# A nanobody against dihydropteroate synthase

The target is dihydropteroate synthase from Nonomuraea, possibly a single domain of it.

Target sequence: MSPALVTPGAPWEPDWVQAHTPSEAARLSAEGRTALVRLPGQLDAALAAASVFRWHGATIFVTEHTDQVGLAVEMTDCLAGRRPPALTRRGLA

Starting nanobody, numbered sequentially: DVQLQESGGGLVQAGGSLRLSCAASGSLSSLASFGWWRQAPGKEREFVARIQRGGMVLLADSVKGRFTISIDSAENTLALQMNRLKPEDTAVYYCFALKRRRYWGQGTQVTVSS

Here is the predicted structure of the unmutated complex.
């Protein structure tokens, strides 16, 4: 499943399972389940947590910082090999 | 941004059927999920059904066997076929799309009279 971001307080789909640690996210991902993480409210902490949890397979990110966290998740996917490297001309358009 | 527009709501007698449609802007191939929630007066919004990329469907227990969800990729629309409707299905039905963020339609009223 492609990663997605929802705001705090938004309703969750019934099969989203909260992961409280990166290893829990990895376990849920290995089981084929949809791992959700609630990110910290402060931006820098949210970006760090999003990157770590995404690396381990989390797919739903609960945050008010949807644009910035979205970019961090995309970058993490590139580094993890889940996205092909984008050429500058194509990827920056 | 995904813009969503529901149609097909209305008044129907118990035991009857309705078909809701949701037109989406943009490519459906980029969506993580596409589906329906509903909200009855005085209640919290309730999950109804969704379809994910790859065709995986999830239906709420309360509608299994009565509701069917489908996508028409050529028309960029989502459909919810609702059969054997009950008064407790009365609600505003909201189409949603999950892409990078979650988008909602404005809602369409379904009223099931006894």

Every structure here is predicted, and every verdict on binding is computed from those structures rather than measured.

## The loops around the target's Glu13

What happens if the binder's Arg53 goes to Met, Phe96 to Leu and Arg102 to Ser? Arg53 hydrogen-bonds to target Ser2, Phe96 rests on target Glu13, and Arg102 lies against target Val6 and Pro11. The modelled interaction holds level, so the starting design remains the parent. Met53 and Leu96 make no lasting contact, and Ser102 only grazes the target. Binder Trp37 and Phe47 now reach Glu13, perhaps compensating.

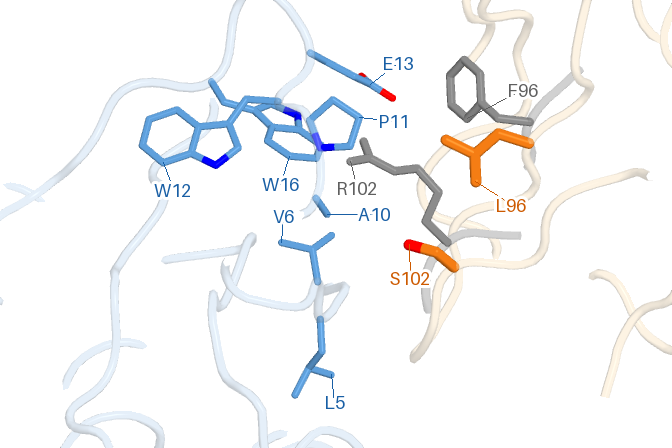
Arg102 to Ser and Phe96 to Leu near target Val6, Pro11 and Glu13, with old side chains gray, new ones orange and target residues blue. Dashes in these pictures mark polar contacts in a single prediction; the text goes by what most predictions agree on, which may be fewer bonds.

How about Arg53 to Asp, Phe96 to Thr and Leu98 to Ile, where CDR3's Leu98 sits against target Ala4 and Trp16? The calculation again has no real preference, and the parent stays. Asp53 hydrogen-bonds to target Ser2, and Ile98 keeps leucine's partners. Thr96 loses target Glu13, while binder Arg102 leaves its old contacts for a salt bridge there. Gains and losses seem to cancel.

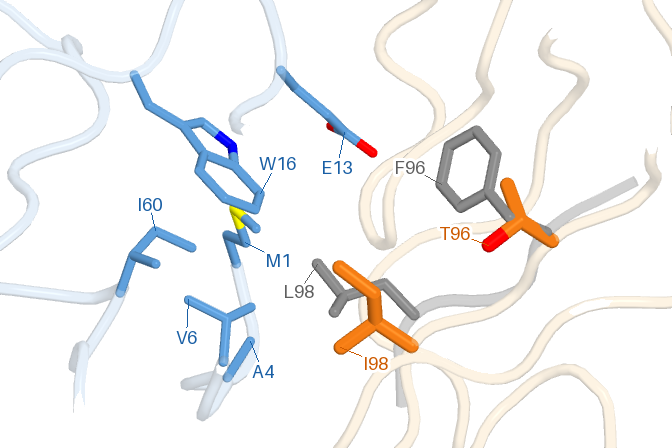
Leu98 to Ile and Phe96 to Thr, with target Ala4, Glu13 and Trp16.

Suppose Leu58, which covers target Pro14 and Asp15 from CDR2, goes to Tyr, and Arg102 leaves its place on target Val6 and Pro11 by going to Ile? This variant scores far below the parent, with no reliable binding arrangement. Arg102 has already proved replaceable, so crowding by tyrosine is plausible, although isoleucine may contribute.

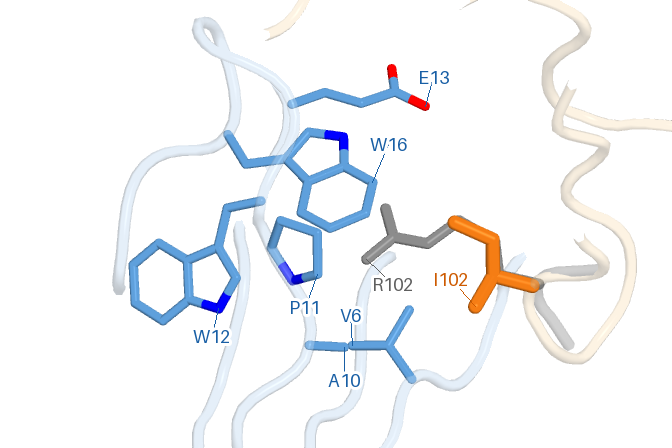
Arg102 to Ile, laid onto the parent's pose beside target Val6 and Pro11.

What follows from Ser33 to Lys, Arg50 to Glu and Phe96 to Lys? All three old residues touch target Glu13, and Arg50 forms salt bridges with both Glu13 and Asp15. The model finds binding much less likely and cannot settle on a complex. Glu50 would face acidic residues with a like charge, a repulsion the new lysines may be poorly placed to offset.

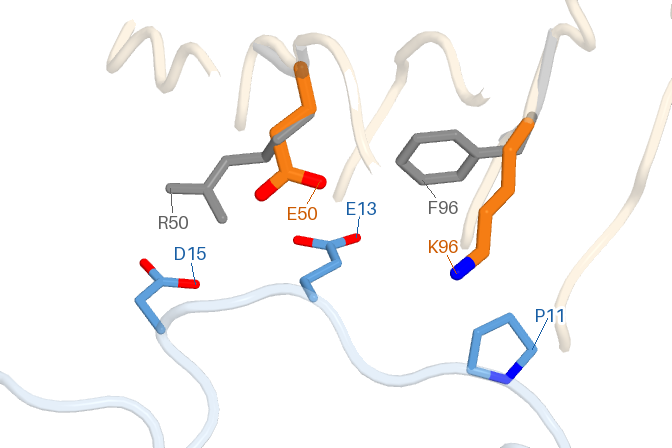
Phe96 to Lys and Arg50 to Glu, overlaid on the parent's pose near target Glu13 and Asp15.

And Phe96 to Pro, Arg100 to Ser and Arg102 to Leu? Phe96 and Arg102 meet the target's Pro11 to Glu13 stretch, while Arg100 pairs backbones with target Leu5 and forms a salt bridge with Glu74. The calculation strongly disfavors this variant, leaving its placement uncertain. Proline may distort the base of CDR3, and serine cannot supply the salt bridge, but these effects are not separated.

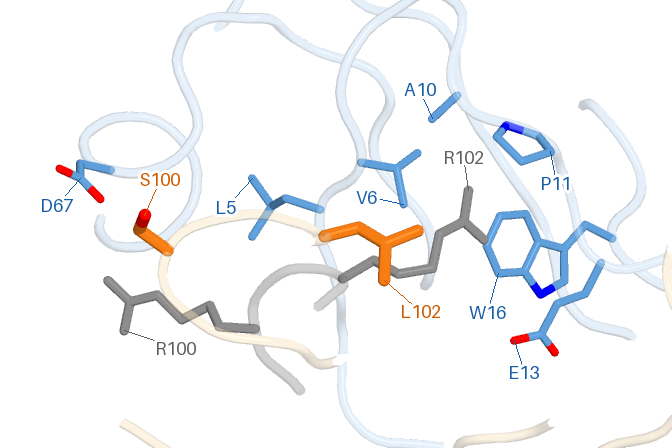
Arg102 to Leu and Arg100 to Ser, set on the parent's pose with target Leu5, Val6 and Pro11.

## CDR2, CDR3 and the edges of the site

What comes of Met56 to Ser and Lys99 to Asn? Met56 has no stable target contact, and Lys99 only brushes target Pro3 and Ala4. The modelled interaction gets stronger, and this variant becomes the parent. Neither new residue holds on to the target, so the contacts do not explain the gain.

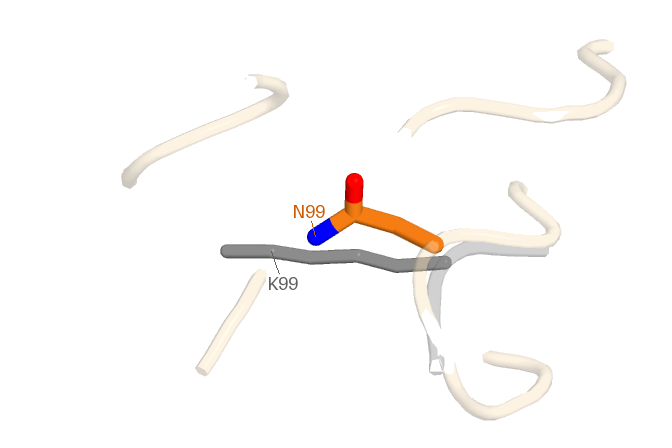
Lys99 to Asn, with no target residue near enough to draw.

Now consider Arg50 to Tyr, Arg100 to Thr and Arg101 to Ser: how does the binder fare? Arg50 pairs with target Glu13 and Asp15, Arg100 with Glu74, and Arg101 with Asp67 while leaning on Thr66. Predicted binding weakens sharply, and no dependable pose emerges. Removing so much charge pairing together is a likely cause, though no single arginine can be blamed.

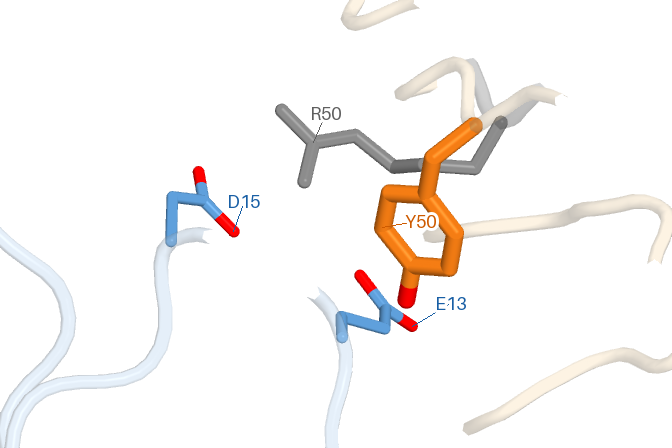
Arg50 to Tyr, superimposed on the parent's pose by target Glu13 and Asp15.

What about Arg50 to Gln, at target Glu13 and Asp15, with Leu98 to Val, at target Ala4 and Trp16? By the model, this variant is far less likely to bind and has no trustworthy orientation. Glutamine can hydrogen-bond but lacks the charge, and valine has less reach than leucine. Either loss could matter.

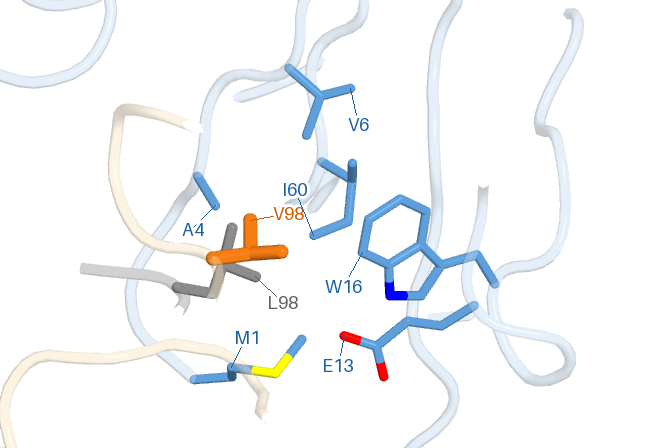
Leu98 to Val among target Ala4, Val6 and Trp16.

Where do Gln52 to Arg, Arg101 to Leu and Arg102 to Glu lead? Gln52 skims target Met1 and Thr34, Arg101 contacts Thr66 and Asp67, and Arg102 contacts Val6 and Pro11. The calculation favors this variant, and all three mutations carry forward. Arg52 forms a salt bridge with target Asp15 and a hydrogen bond with Thr34. Leu101 keeps Thr66 but gives up the salt bridge, while Glu102 keeps Val6 and hydrogen-bonds to target Thr7. More positive charge at the acidic patch is an appealing explanation, but the credit is shared.

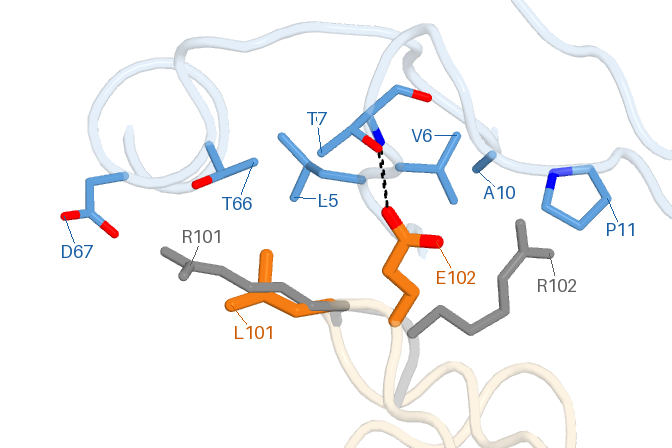
Arg102 to Glu and Arg101 to Leu, with target Val6, Thr7, Thr66 and Asp67.

## CDR1, CDR3 and the target's amino terminus

What do Leu28 to Ile, Ala32 to Asn and Asn99 to Leu do? Of the old residues, only Ala32 has a steady partner, target Met1. The variant scores about even with the parent, which is retained. Asn32 adds a hydrogen bond to the backbone of target Ser2, Leu99 lightly touches Pro3 and Ala4, and Ile28 makes no steady contact. Binder Phe47 slips off target Glu13, possibly offsetting the new bond.

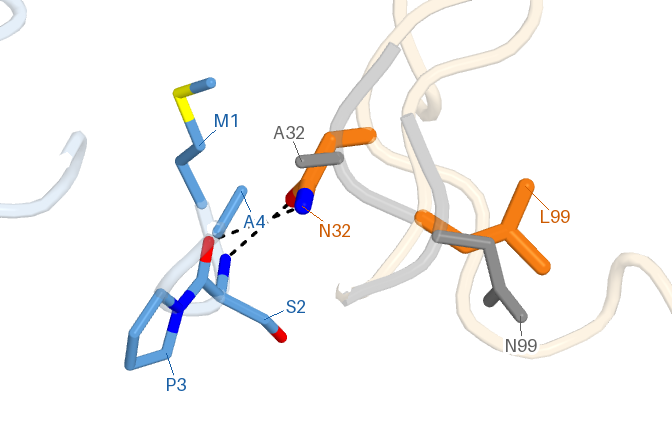
Ala32 to Asn and Asn99 to Leu along target Met1 to Ala4.

How does the model treat Ser30 to Ala, Leu98 to Ala and Glu102 to Leu? Ser30 just reaches target Ser2, Leu98 meets Ala4 and Trp16, and Glu102 meets Val6 and Thr7. The modelled interaction gets much weaker, with no convincing pose. Ala98 would probably leave a hydrophobic gap, though Leu102 also forfeits the hydrogen bonds to Thr7.

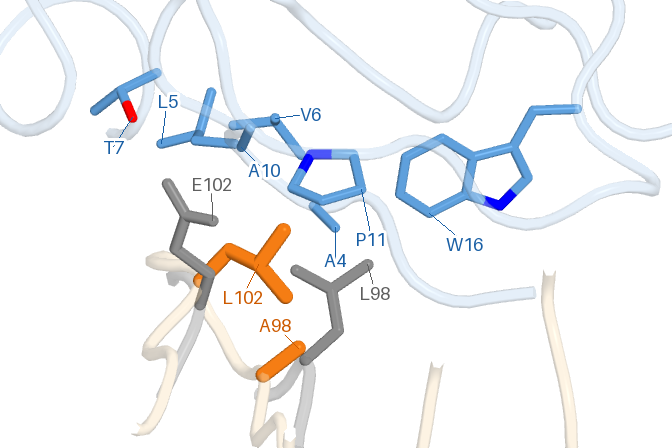
Glu102 to Leu and Leu98 to Ala, with target Ala4, Val6, Thr7 and Trp16.

What if Glu102 to Leu comes with Ala32 to Phe and Phe34 to Ile instead? Glu102 starts at target Val6 and Thr7, Ala32 at Met1, and Phe34 has no steady target partner. Binding is about as likely as before, by the model, so the parent stands. Phe32 spreads over target Met1, Thr34 and Ile60, Leu102 keeps Val6, and binder Trp37 and Phe47 lose target Glu13. Since Leu102 is tolerated here, Ala98 becomes the stronger suspect in the previous variant.

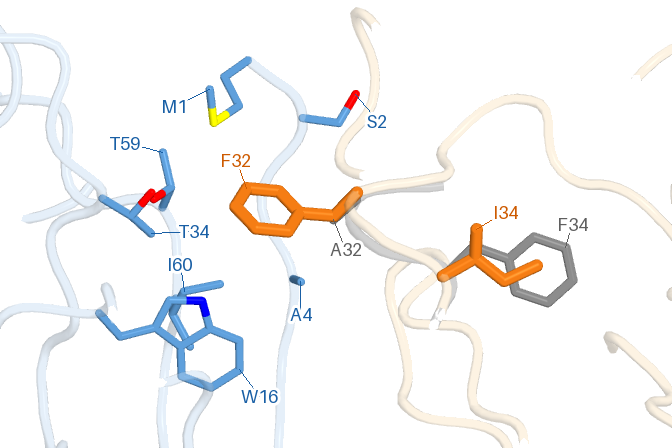
Ala32 to Phe and Phe34 to Ile near target Met1, Thr34 and Ile60.

What is the effect of Leu31 to Gly, Leu98 to Ile and Glu102 to Ser? Leu31 grazes target Ser2, Leu98 spans Ala4 and Trp16, and Glu102 holds Val6 and Thr7. The variant falls far below the parent in the calculation. Ile98 keeps only Trp16, Ser102 merely brushes target Leu5, and binder Ala32 loses target Met1. Ile98 and Ser102 were each tolerated earlier, so their combination, or a CDR1 loosened by glycine, may be responsible.

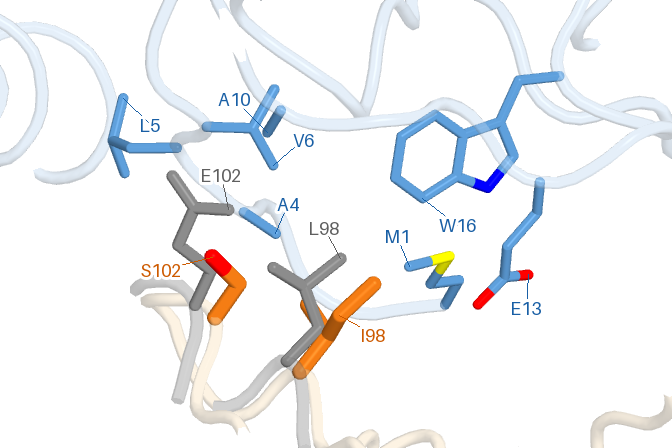
Leu98 to Ile and Glu102 to Ser, with target Ala4, Leu5, Val6 and Trp16.

And if Ala32 to Asn and Asn99 to Leu are joined by Glu102 to Leu? Ala32 touches target Met1, Asn99 nothing steadily, and Glu102 target Val6 and Thr7. Predicted binding gets stronger, making this the new parent. Asn32 again bonds to the backbone of target Ser2, Leu99 skims Pro3 and Ala4, and Leu102 lies on Val6. Each mutation has appeared before without an overall gain, so the benefit seems to depend on their combination, in a way the contacts do not fully explain.

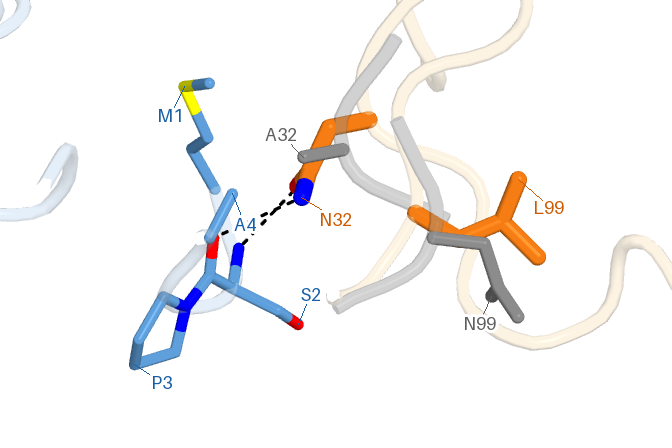
Ala32 to Asn and Asn99 to Leu beside target Met1, Ser2, Pro3 and Ala4.

## CDR3 between the target's strand and helix

What changes with Ser33 to Gly, Leu101 to Tyr and Leu102 to Val? Ser33 hydrogen-bonds to target Glu13, Leu101 rests on Thr66 and Leu102 on Val6. The calculation disfavors the variant. Tyr101 adds contact with target Leu5 and a hydrogen bond to Asp67, but Gly33 loses Glu13 and the shorter Val102 loses Val6. Those losses probably outweigh the additions.

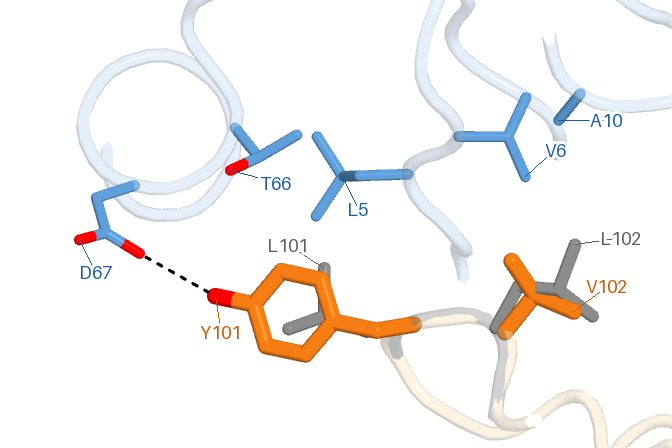
Leu101 to Tyr and Leu102 to Val, with target Leu5, Val6, Thr66 and Asp67.

What about Asn32 to Trp, Leu98 to Trp and Leu101 to Met? Asn32 sits at target Met1 and Ser2, Leu98 at Ala4 and Trp16, and Leu101 at Thr66. The variant scores far below the parent. Both tryptophans touch more of the target, each reaching Ile60, and Met101 keeps Thr66, but the hydrogen bond to the Ser2 backbone is gone. The large rings may crowd one another, and wider contact need not mean better fit.

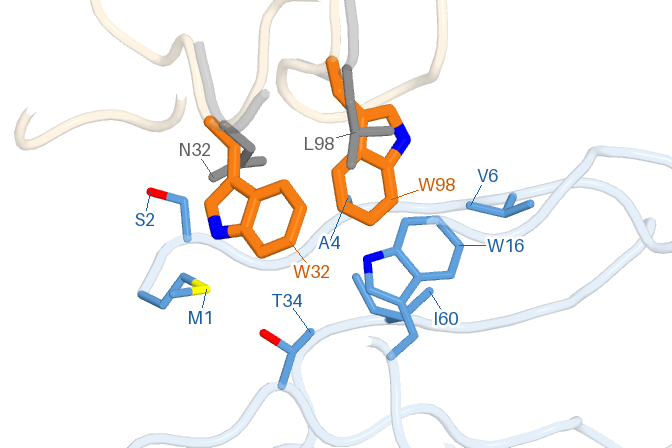
Leu98 to Trp and Asn32 to Trp around target Met1, Ala4, Trp16 and Ile60.

## What this target wants

The best design overall carries Ala32 to Asn, Gln52 to Arg, Met56 to Ser, Lys99 to Leu, Arg101 to Leu and Arg102 to Leu. It scores far above the start, with a confidently predicted interface.

Final sequence: DVQLQESGGGLVQAGGSLRLSCAASGSLSSLNSFGWWRQAPGKEREFVARIRRGGSVLLADSVKGRFTISIDSAENTLALQMNRLKPEDTAVYYCFALLRLLYWGQGTQVTVSS

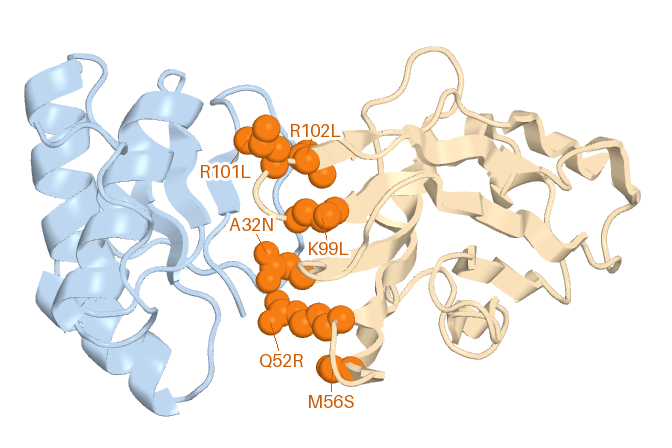
The whole final complex, target pale blue and binder pale orange, with side chains that differ from the start as orange spheres.

The predictions favor positive charge at the target's Glu13 and Asp15, supplied by binder Arg50 and Arg52, with Ser33 adding a hydrogen bond. They favor medium hydrophobic side chains nearby: Leu58 on target Pro14, Leu98 on Ala4 and Trp16, Leu101 on Thr66 and Leu102 on Val6, although positions 101 and 102 also accept charged residues. Binder Asn32 and Arg100 hydrogen-bond to the backbone of target Ser2 and Leu5. Framework Trp37, Arg45, Phe47 and Trp104, never varied, cradle the target's loop from Gly9 to Pro14.

The calculation disfavors every variant that replaces Ser33, Arg50, Leu58 or Arg100, or that makes Leu98 smaller or much larger. Those mutations always came with others, so they are changes to avoid by inference, without proof against any single one.